The target was a LexA family protein from Mediterraneibacter faecis.

Target sequence: MNEVKEQVYEYLISFISDVGYPPTVREIADHFHISTSTARYYLNDLEKLRLIEMHGVPRGIKVIGYKFVKE

Starting nanobody, numbered sequentially along the chain: QVQLVESGGGLVQAGDSLRLSCAASGRTWSINPVGWFRQALGKEREFVAVIRLVSGKTYYTDSVKGRFTISRDNAKNTVYLQMNSLKPEDTAVYYCARADGFRLSTLRGEEGYGYWGQGTQVTVSS

Computed backbone of the complex, before any changes:
């Protein structure tokens, strides 16, 4: 069973793999049918785990350790 | 896990149109590409079309270009295949599938897909 936090992480990777840039917090919230506050909660947890970095700018989520290849 | 259900198949005349639907349930947070494949009696399952769900970017096999259009409605978790100018050689069971990844080379082959619908029959009479 995946926790919502793990689902958010999978979504981040898939979104960037599709379009080449990260989703906004709003886009994450809308996709999962949650508030932006709840989405930030999960993103903060992922950052504590060193899976992502939050850079405080629009589309400022960076996934640590992934190299996304453009085709 | 994701479940895919195709619908919209049937018996039509050459030159007619059909629209197939692929409804997803389960892992609704997944945005991996969705493809259509088809298998005619006695033949191998072949790639028809694929769509990337965020960008909307599409790819088609040559024999359907200009006649078939793949599209998506993300709000409904549904992908469509609009099939125009149908020919008897389009007769097949049509399958939708969810890709395991995003690399174009893997999206054109069935090995790139880990989740499959049950299929819907399309029969085009001359």
């Amino acid at each position: 069973m995946n926790e919502v936090k793990e689902q958010v992480y999978e979504y981040l990777i898939s979104f960037i793999s599709d379009v080449g840039y990260p989703p906004t917090v709003r886009e994450i919230a809308d996709h999962f049918h949650i508030s932006t506050s709840t989405a930030r909660y999960y993103l903060n947890d992922l950052e504590k785990l060193r899976l992502i970095e939050m850079h405080g700018v629009p589309r400022g989520i960076k996934v640590i350790g992934y190299k996304f290849v453009k085709e | 896990q994701v479940q895919l259900v195709e619908s919209g198949g049937g018996l039509v005349q050459a030159g007619d149109s059909l629209r197939l639907s692929c409804a997803a349930s389960g892992r609704t947070w997944s945005i991996n590409p969705v493809g259509w494949f088809r298998q005619a009696l006695g033949k191998e399952r072949e790639f028809v079309a694929v769509i990337r769900l965020v960008s909307g970017k599409t790819y088609y096999t040559d024999s359907v270009k200009g006649r078939f259009t793949i599209s998506r409605d993300n709000a409904k978790n549904t992908v469509y295949l609009q099939m125009n100018s149908l020919k008897p050689e389009d007769t097949a069971v049509y399958y939708c599938a969810r890709a395991d990844g995003f690399r174009l080379s893997t999206l054109r082959g069935e090995e790139g897909y880990g989740y499959w619908g049950q299929g819907t029959q399309v029969t085009v009479s001359s």

All structures and effects on binding were computed predictions rather than measurements.

## Mutant 1: Ile31

Benchmarked against the starting nanobody, the mutant with serine in place of Ile31 ranked far lower for predicted binding. This CDR1 isoleucine had rested against the target's helical Tyr11, Ser14 and Phe15, whereas the mutant could not be placed reliably. Serine was probably too small and polar to cover that aromatic patch.

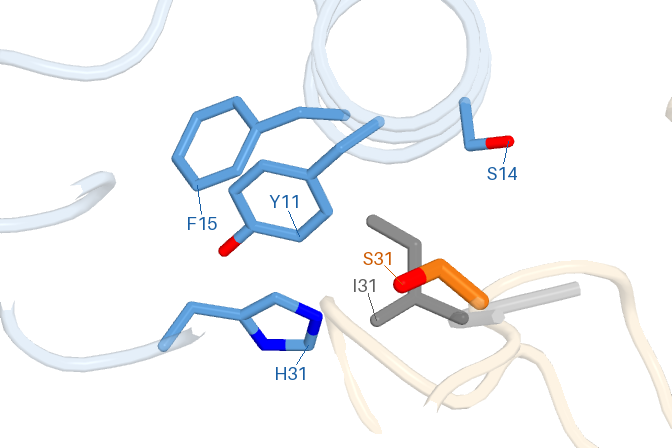
Serine (new, orange) in place of Ile31 (old, gray), with target Tyr11, Ser14, Phe15 and His31 in blue. These views use one predicted model apiece and draw its polar contacts as dashes; some don't hold up in repeat predictions, and the text doesn't count them.

## Mutant 2: Phe102

Introducing leucine in place of Phe102 sharply lowered predicted affinity. The CDR3 ring had lain across target Ser14, Ser17 and Asp18, and no trustworthy complex emerged without it. Since leucine is also hydrophobic, the ring's broad, flat shape may have been what mattered.

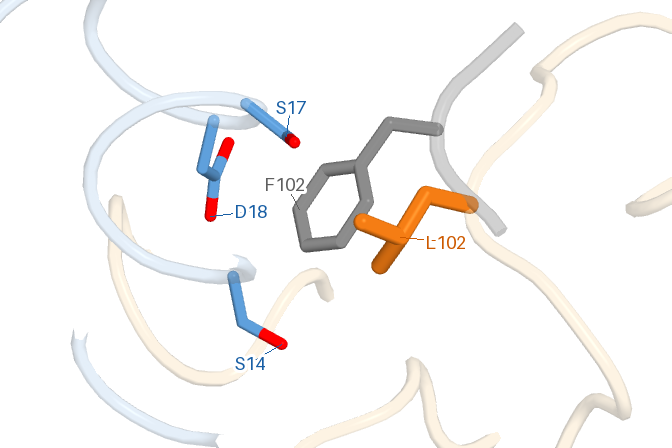
Leucine in place of Phe102, with target Ser14, Ser17 and Asp18.

## Mutant 3: Asn32 and Arg103

As far as predicted binding went, leucine in place of Asn32 with lysine in place of Arg103 was strongly detrimental. Asn32 in CDR1 had hydrogen-bonded to target Ser14, while Arg103 in CDR3 only grazed target Val69 and Glu71. The mutant's placement was uncertain. Leucine's side chain cannot hydrogen-bond, a plausible cause, though that swap was never tested alone.

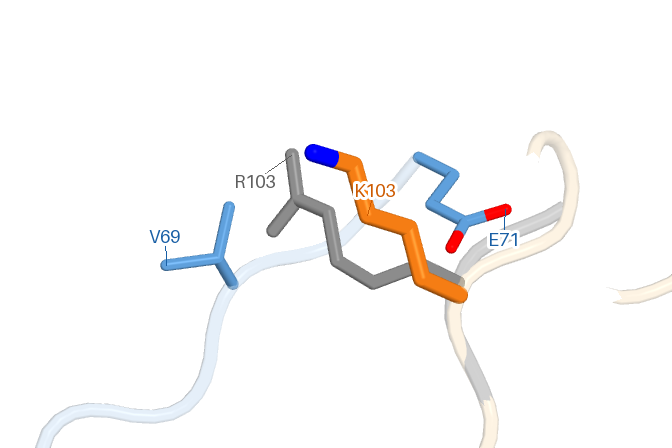
Lysine in place of Arg103, with target Val69 and Glu71.

## Mutant 4: Thr28

Compared with the parent, still the starting nanobody, aspartate in place of Thr28 ranked higher for predicted binding. The CDR1 threonine had brushed target His31, and the aspartate held no lasting contact. Its neighbor Trp29, however, gained packing against target His31 and His33, suggesting an indirect benefit through the way the loop sat. This mutant became the parent.

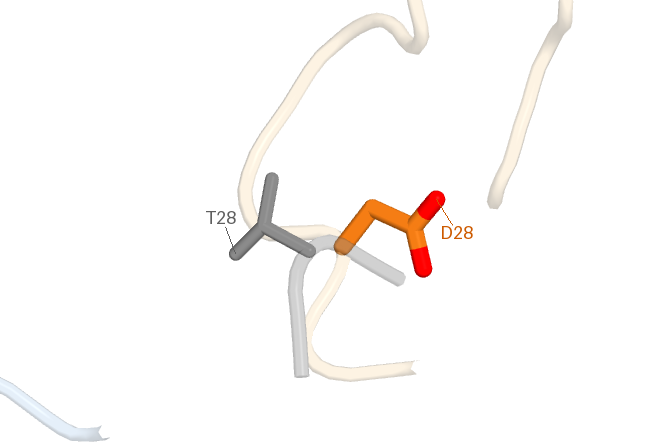
Aspartate in place of Thr28, with no target residue near enough to show.

## Mutant 5: Arg103 and Ser105

Putting lysine in place of Arg103 and asparagine in place of Ser105 raised predicted affinity. Arg103 had made only glancing contact with target Glu71, and neither Ser105 nor the two new CDR3 residues engaged the target consistently. The contacts did not explain the gain, and neither swap could be credited alone. Both joined Asp28 in the new parent.

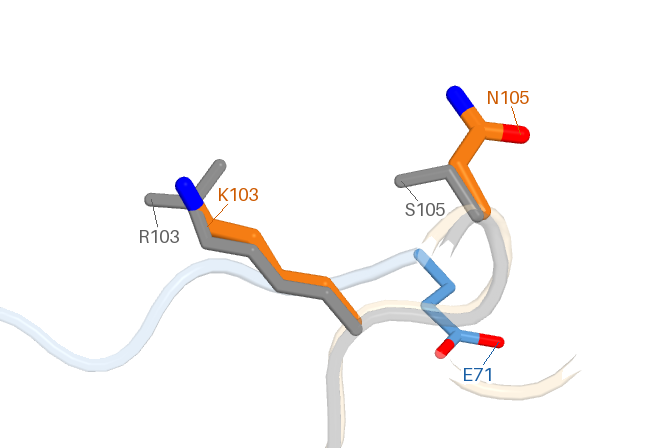
Lysine in place of Arg103 and asparagine in place of Ser105, with target Glu71.

## Mutant 6: Arg52 and Ser55

For modelled binding, lysine in place of Arg52 with glutamate in place of Ser55 was very harmful. In the parent's CDR2, Arg52 formed a salt bridge with target Glu71, and Ser55 hydrogen-bonded to target Asp18 through both backbone and side chain. The mutant gave no dependable complex. Glutamate may have crowded and repelled Asp18, while lysine kept the positive charge but offered less reach.

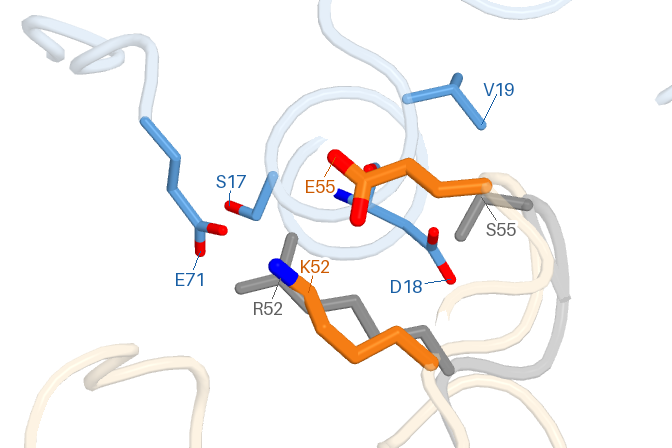
Lysine in place of Arg52 and glutamate in place of Ser55, laid onto the parent's pose with target Ser17, Asp18, Val19 and Glu71.

## Mutant 7: Ser55 and Phe102

Set against the parent, the mutant with valine in place of Ser55 and leucine in place of Phe102 ranked much lower for computed binding. Its position on the target was unresolved. The swaps removed a hydroxyl bonded to target Asp18 and a ring lying against the same residue. Leu102 had already been damaging alone, so valine's share was unclear.

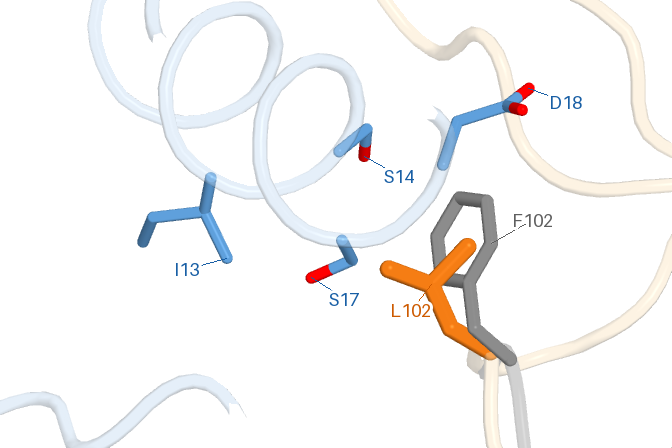
Leucine in place of Phe102, overlaid on the parent's pose with target Ile13, Ser14, Ser17 and Asp18.

## Mutant 8: Tyr59

Introducing histidine in place of Tyr59 lowered predicted affinity. Neither residue at this CDR2 position made a persistent target contact, yet the binder's Trp29 lost its packing against target His33. A small shift in the nanobody's seating could have linked the two, but no local contact accounted for the result.

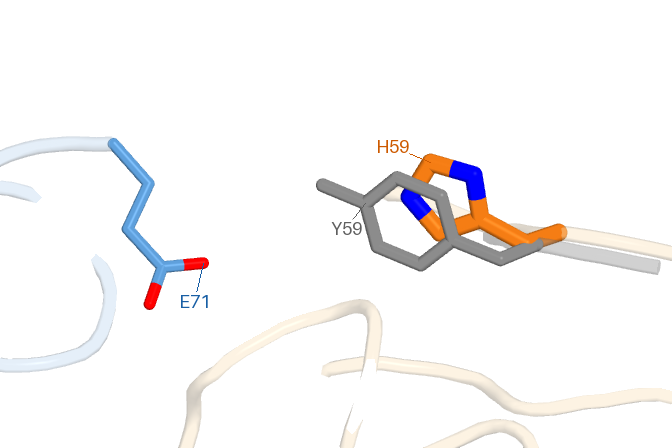
Histidine in place of Tyr59, with target Glu71.

## Mutant 9: Ser55 and Leu104

In terms of expected binding, phenylalanine in place of Ser55 with methionine in place of Leu104 was highly detrimental. Ser55 had bonded to target Asp18, whereas Leu104 in CDR3 only skimmed target Glu71. No convincing arrangement was found for the mutant. A bulky ring without a hydroxyl probably suited Asp18 poorly, although methionine could also have contributed.

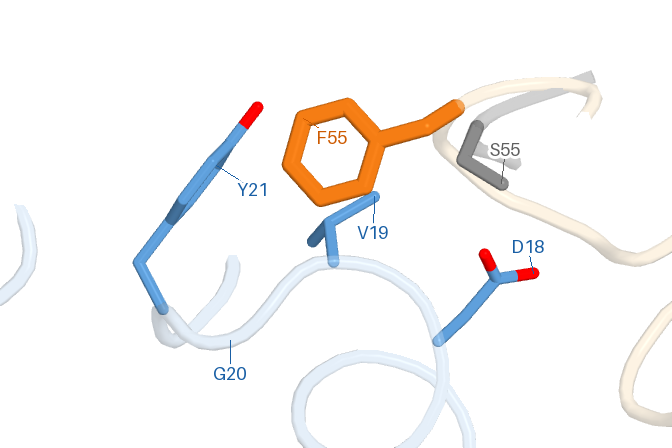
Phenylalanine in place of Ser55, laid onto the parent's pose with target Asp18, Val19, Gly20 and Tyr21.

## Mutant 10: Trp29 and Val54

The mutant with tyrosine in place of Trp29 and asparagine in place of Val54 ranked far below the parent for predicted binding. Trp29 had nestled against target Gln7, His31, Phe32 and His33, and Val54 in CDR2 against target Phe15, Asp18 and Val19. The new complex was too uncertain to interpret. A smaller ring and a polar amide probably offered less nonpolar surface to these two patches.

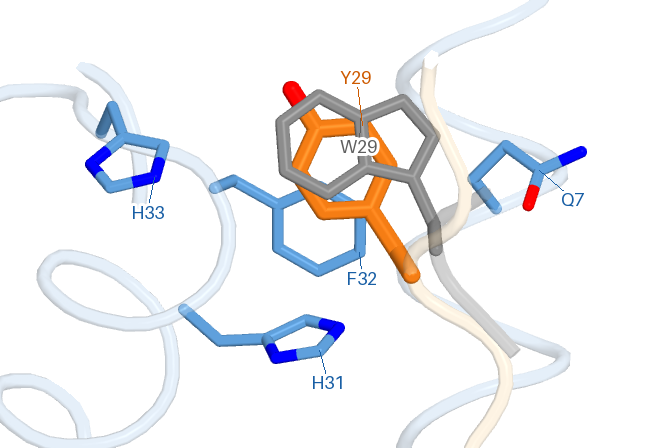
Tyrosine in place of Trp29, overlaid on the parent's pose with target Gln7, His31, Phe32 and His33.

## Mutant 11: Leu53 and Val54

Putting valine in place of Leu53 and isoleucine in place of Val54 reduced modelled affinity. Both CDR2 positions kept their backbone hydrogen bonds to target Asp18, and Ile54 met target Phe15, Asp18 and Val19 as valine had. The unchanged contacts left the decline unexplained, though the altered side-chain shapes may have fitted less well.

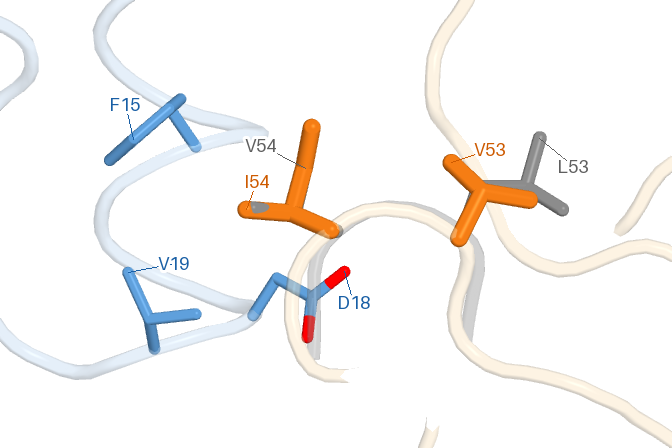
Valine in place of Leu53 and isoleucine in place of Val54, with target Phe15, Asp18 and Val19.

## Mutant 12: Ile31 and Val54

As far as computed binding went, threonine in place of Ile31 with asparagine in place of Val54 was strongly unfavorable. Thr31 still touched target Tyr11 and now hydrogen-bonded to Ser14, but lost Phe15. Asn54 added side-chain hydrogen bonds to target Ser14 and Asp18, but lost Val19. Target Asp18 also lost its bond to the binder's Leu53 backbone and its contact with Phe102. The new polar contacts apparently could not repay these losses.

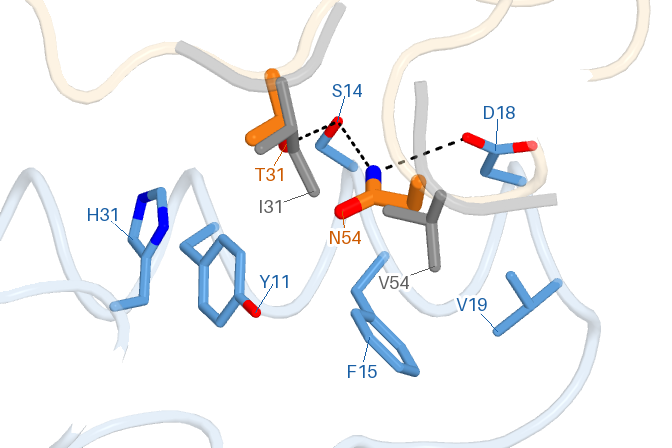
Threonine in place of Ile31 and asparagine in place of Val54, with target Tyr11, Ser14, Phe15, Asp18 and Val19.

## Mutant 13: Trp29 and Ser30

Introducing serine in place of Trp29 and isoleucine in place of Ser30 greatly lowered predicted affinity. Ser29 stayed against target Gln7 and hydrogen-bonded to target Glu10, but gave up His31, Phe32 and His33. Position 30 had no stable contact before or after. The binder's Arg27 gained contact with Gln7 and a salt bridge to Glu10, and its Asp28 gained a backbone bond to His31. These seemed a poor substitute for the large indole ring.

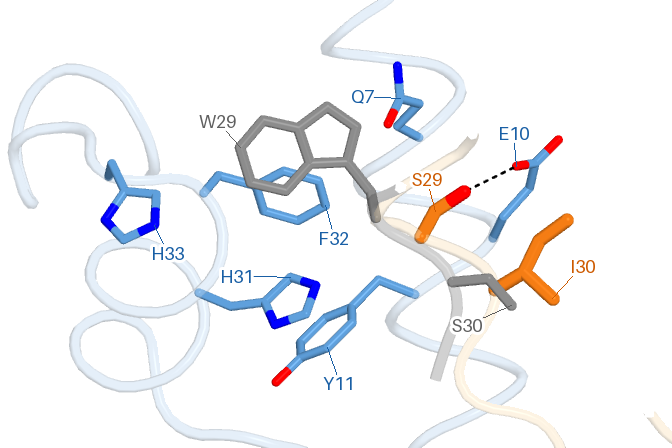
Serine in place of Trp29 and isoleucine in place of Ser30, with target Gln7, Glu10, His31, Phe32 and His33.

## Mutant 14: Arg52 and Ser55

Benchmarked against the parent, tyrosine in place of Arg52 with glutamate in place of Ser55 ranked far lower for expected binding. No reliable placement emerged. Neutral tyrosine could not reproduce the salt bridge to target Glu71, and glutamate again replaced a hydrogen-bond partner of target Asp18 with a like charge. Either swap could have been responsible.

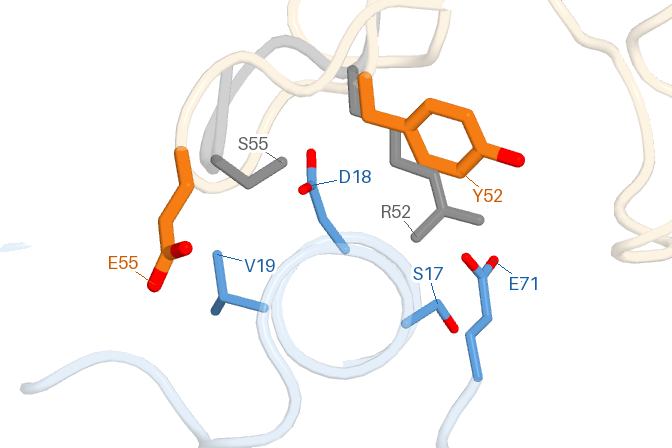
Tyrosine in place of Arg52 and glutamate in place of Ser55, laid onto the parent's pose with target Ser17, Asp18, Val19 and Glu71.

## Mutant 15: Leu104

Putting asparagine in place of Leu104 cut computed affinity steeply. The mutant had no well-defined position on the target, which leucine's marginal contact with target Glu71 did not explain. The hydrophobic side chain may instead have supported the shape of CDR3.

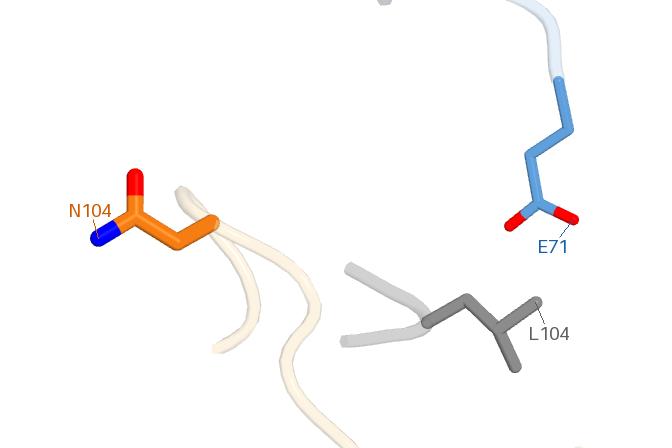
Asparagine in place of Leu104, overlaid on the parent's pose with target Glu71.

## Mutant 16: Arg52

For predicted binding, isoleucine in place of Arg52 was severely detrimental. The shorter, uncharged side chain could not form arginine's salt bridge with target Glu71, and the complex could not be modelled with confidence. This single swap showed that position 52 mattered in its own right, probably through arginine's charge and reach.

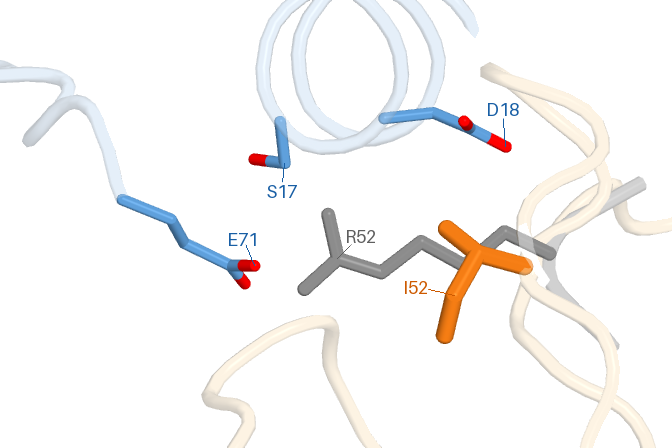
Isoleucine in place of Arg52, laid onto the parent's pose with target Ser17, Asp18 and Glu71.

## Mutant 17: Ile31 and Asn32

Relative to the parent, leucine in place of Ile31 with glutamate in place of Asn32 ranked much lower for modelled binding. Ile31 had covered target Tyr11, Ser14 and Phe15 while Asn32 bonded to Ser14, but the mutant's contacts could not be established. Different branching at position 31, or a longer, charged side chain at 32, may have spoiled that fit.

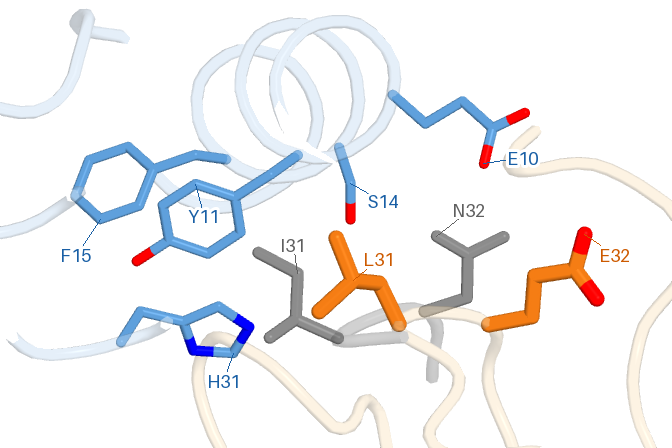
Leucine in place of Ile31 and glutamate in place of Asn32, with target Glu10, Tyr11, Ser14 and Phe15.

## The resulting design

The best design was mutant 5, carrying aspartate in place of Thr28, lysine in place of Arg103 and asparagine in place of Ser105. It ranked far above the starting nanobody for predicted binding, and its interface was modelled with moderate confidence.

Final sequence: QVQLVESGGGLVQAGDSLRLSCAASGRDWSINPVGWFRQALGKEREFVAVIRLVSGKTYYTDSVKGRFTISRDNAKNTVYLQMNSLKPEDTAVYYCARADGFKLNTLRGEEGYGYWGQGTQVTVSS

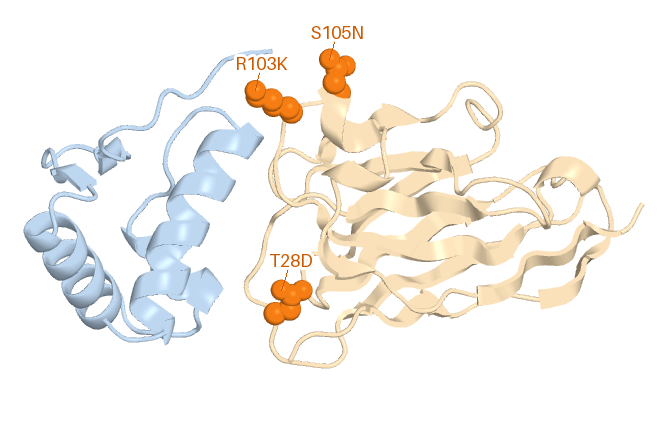
The whole final complex, with the target pale blue, the binder pale orange and the side chains that differ from the start as orange spheres.

## What the predictions favored

The predictions favored a binder that covered the target's helical surface with closely fitting nonpolar side chains. These were a large aromatic, Trp29, against target Gln7 and His31 to His33; branched Ile31 against target Tyr11, Ser14 and Phe15; compact Val54 against target Phe15, Asp18 and Val19; and the flat ring of Phe102 over target Ser14, Ser17 and Asp18.

The favored polar contacts ran from the binder's Asn32 to target Ser14, from Arg52 to target Glu71, and from the backbone of binder residues 53 to 55 and the small Ser55 hydroxyl to target Asp18. Positions 29, 32, 53, 54 and 55 were changed only in double mutants, so their individual preferences were less certain.

The predicted gains came from the periphery, with Asp28 and the Lys103 and Asn105 pair, although swaps at the peripheral Tyr59 and Leu104 were costly. The predictions argued against shrinking the aromatic residues, making Ile31, Val54 or Leu104 polar, replacing Arg52, or putting bulk or negative charge at position 55 beside target Asp18.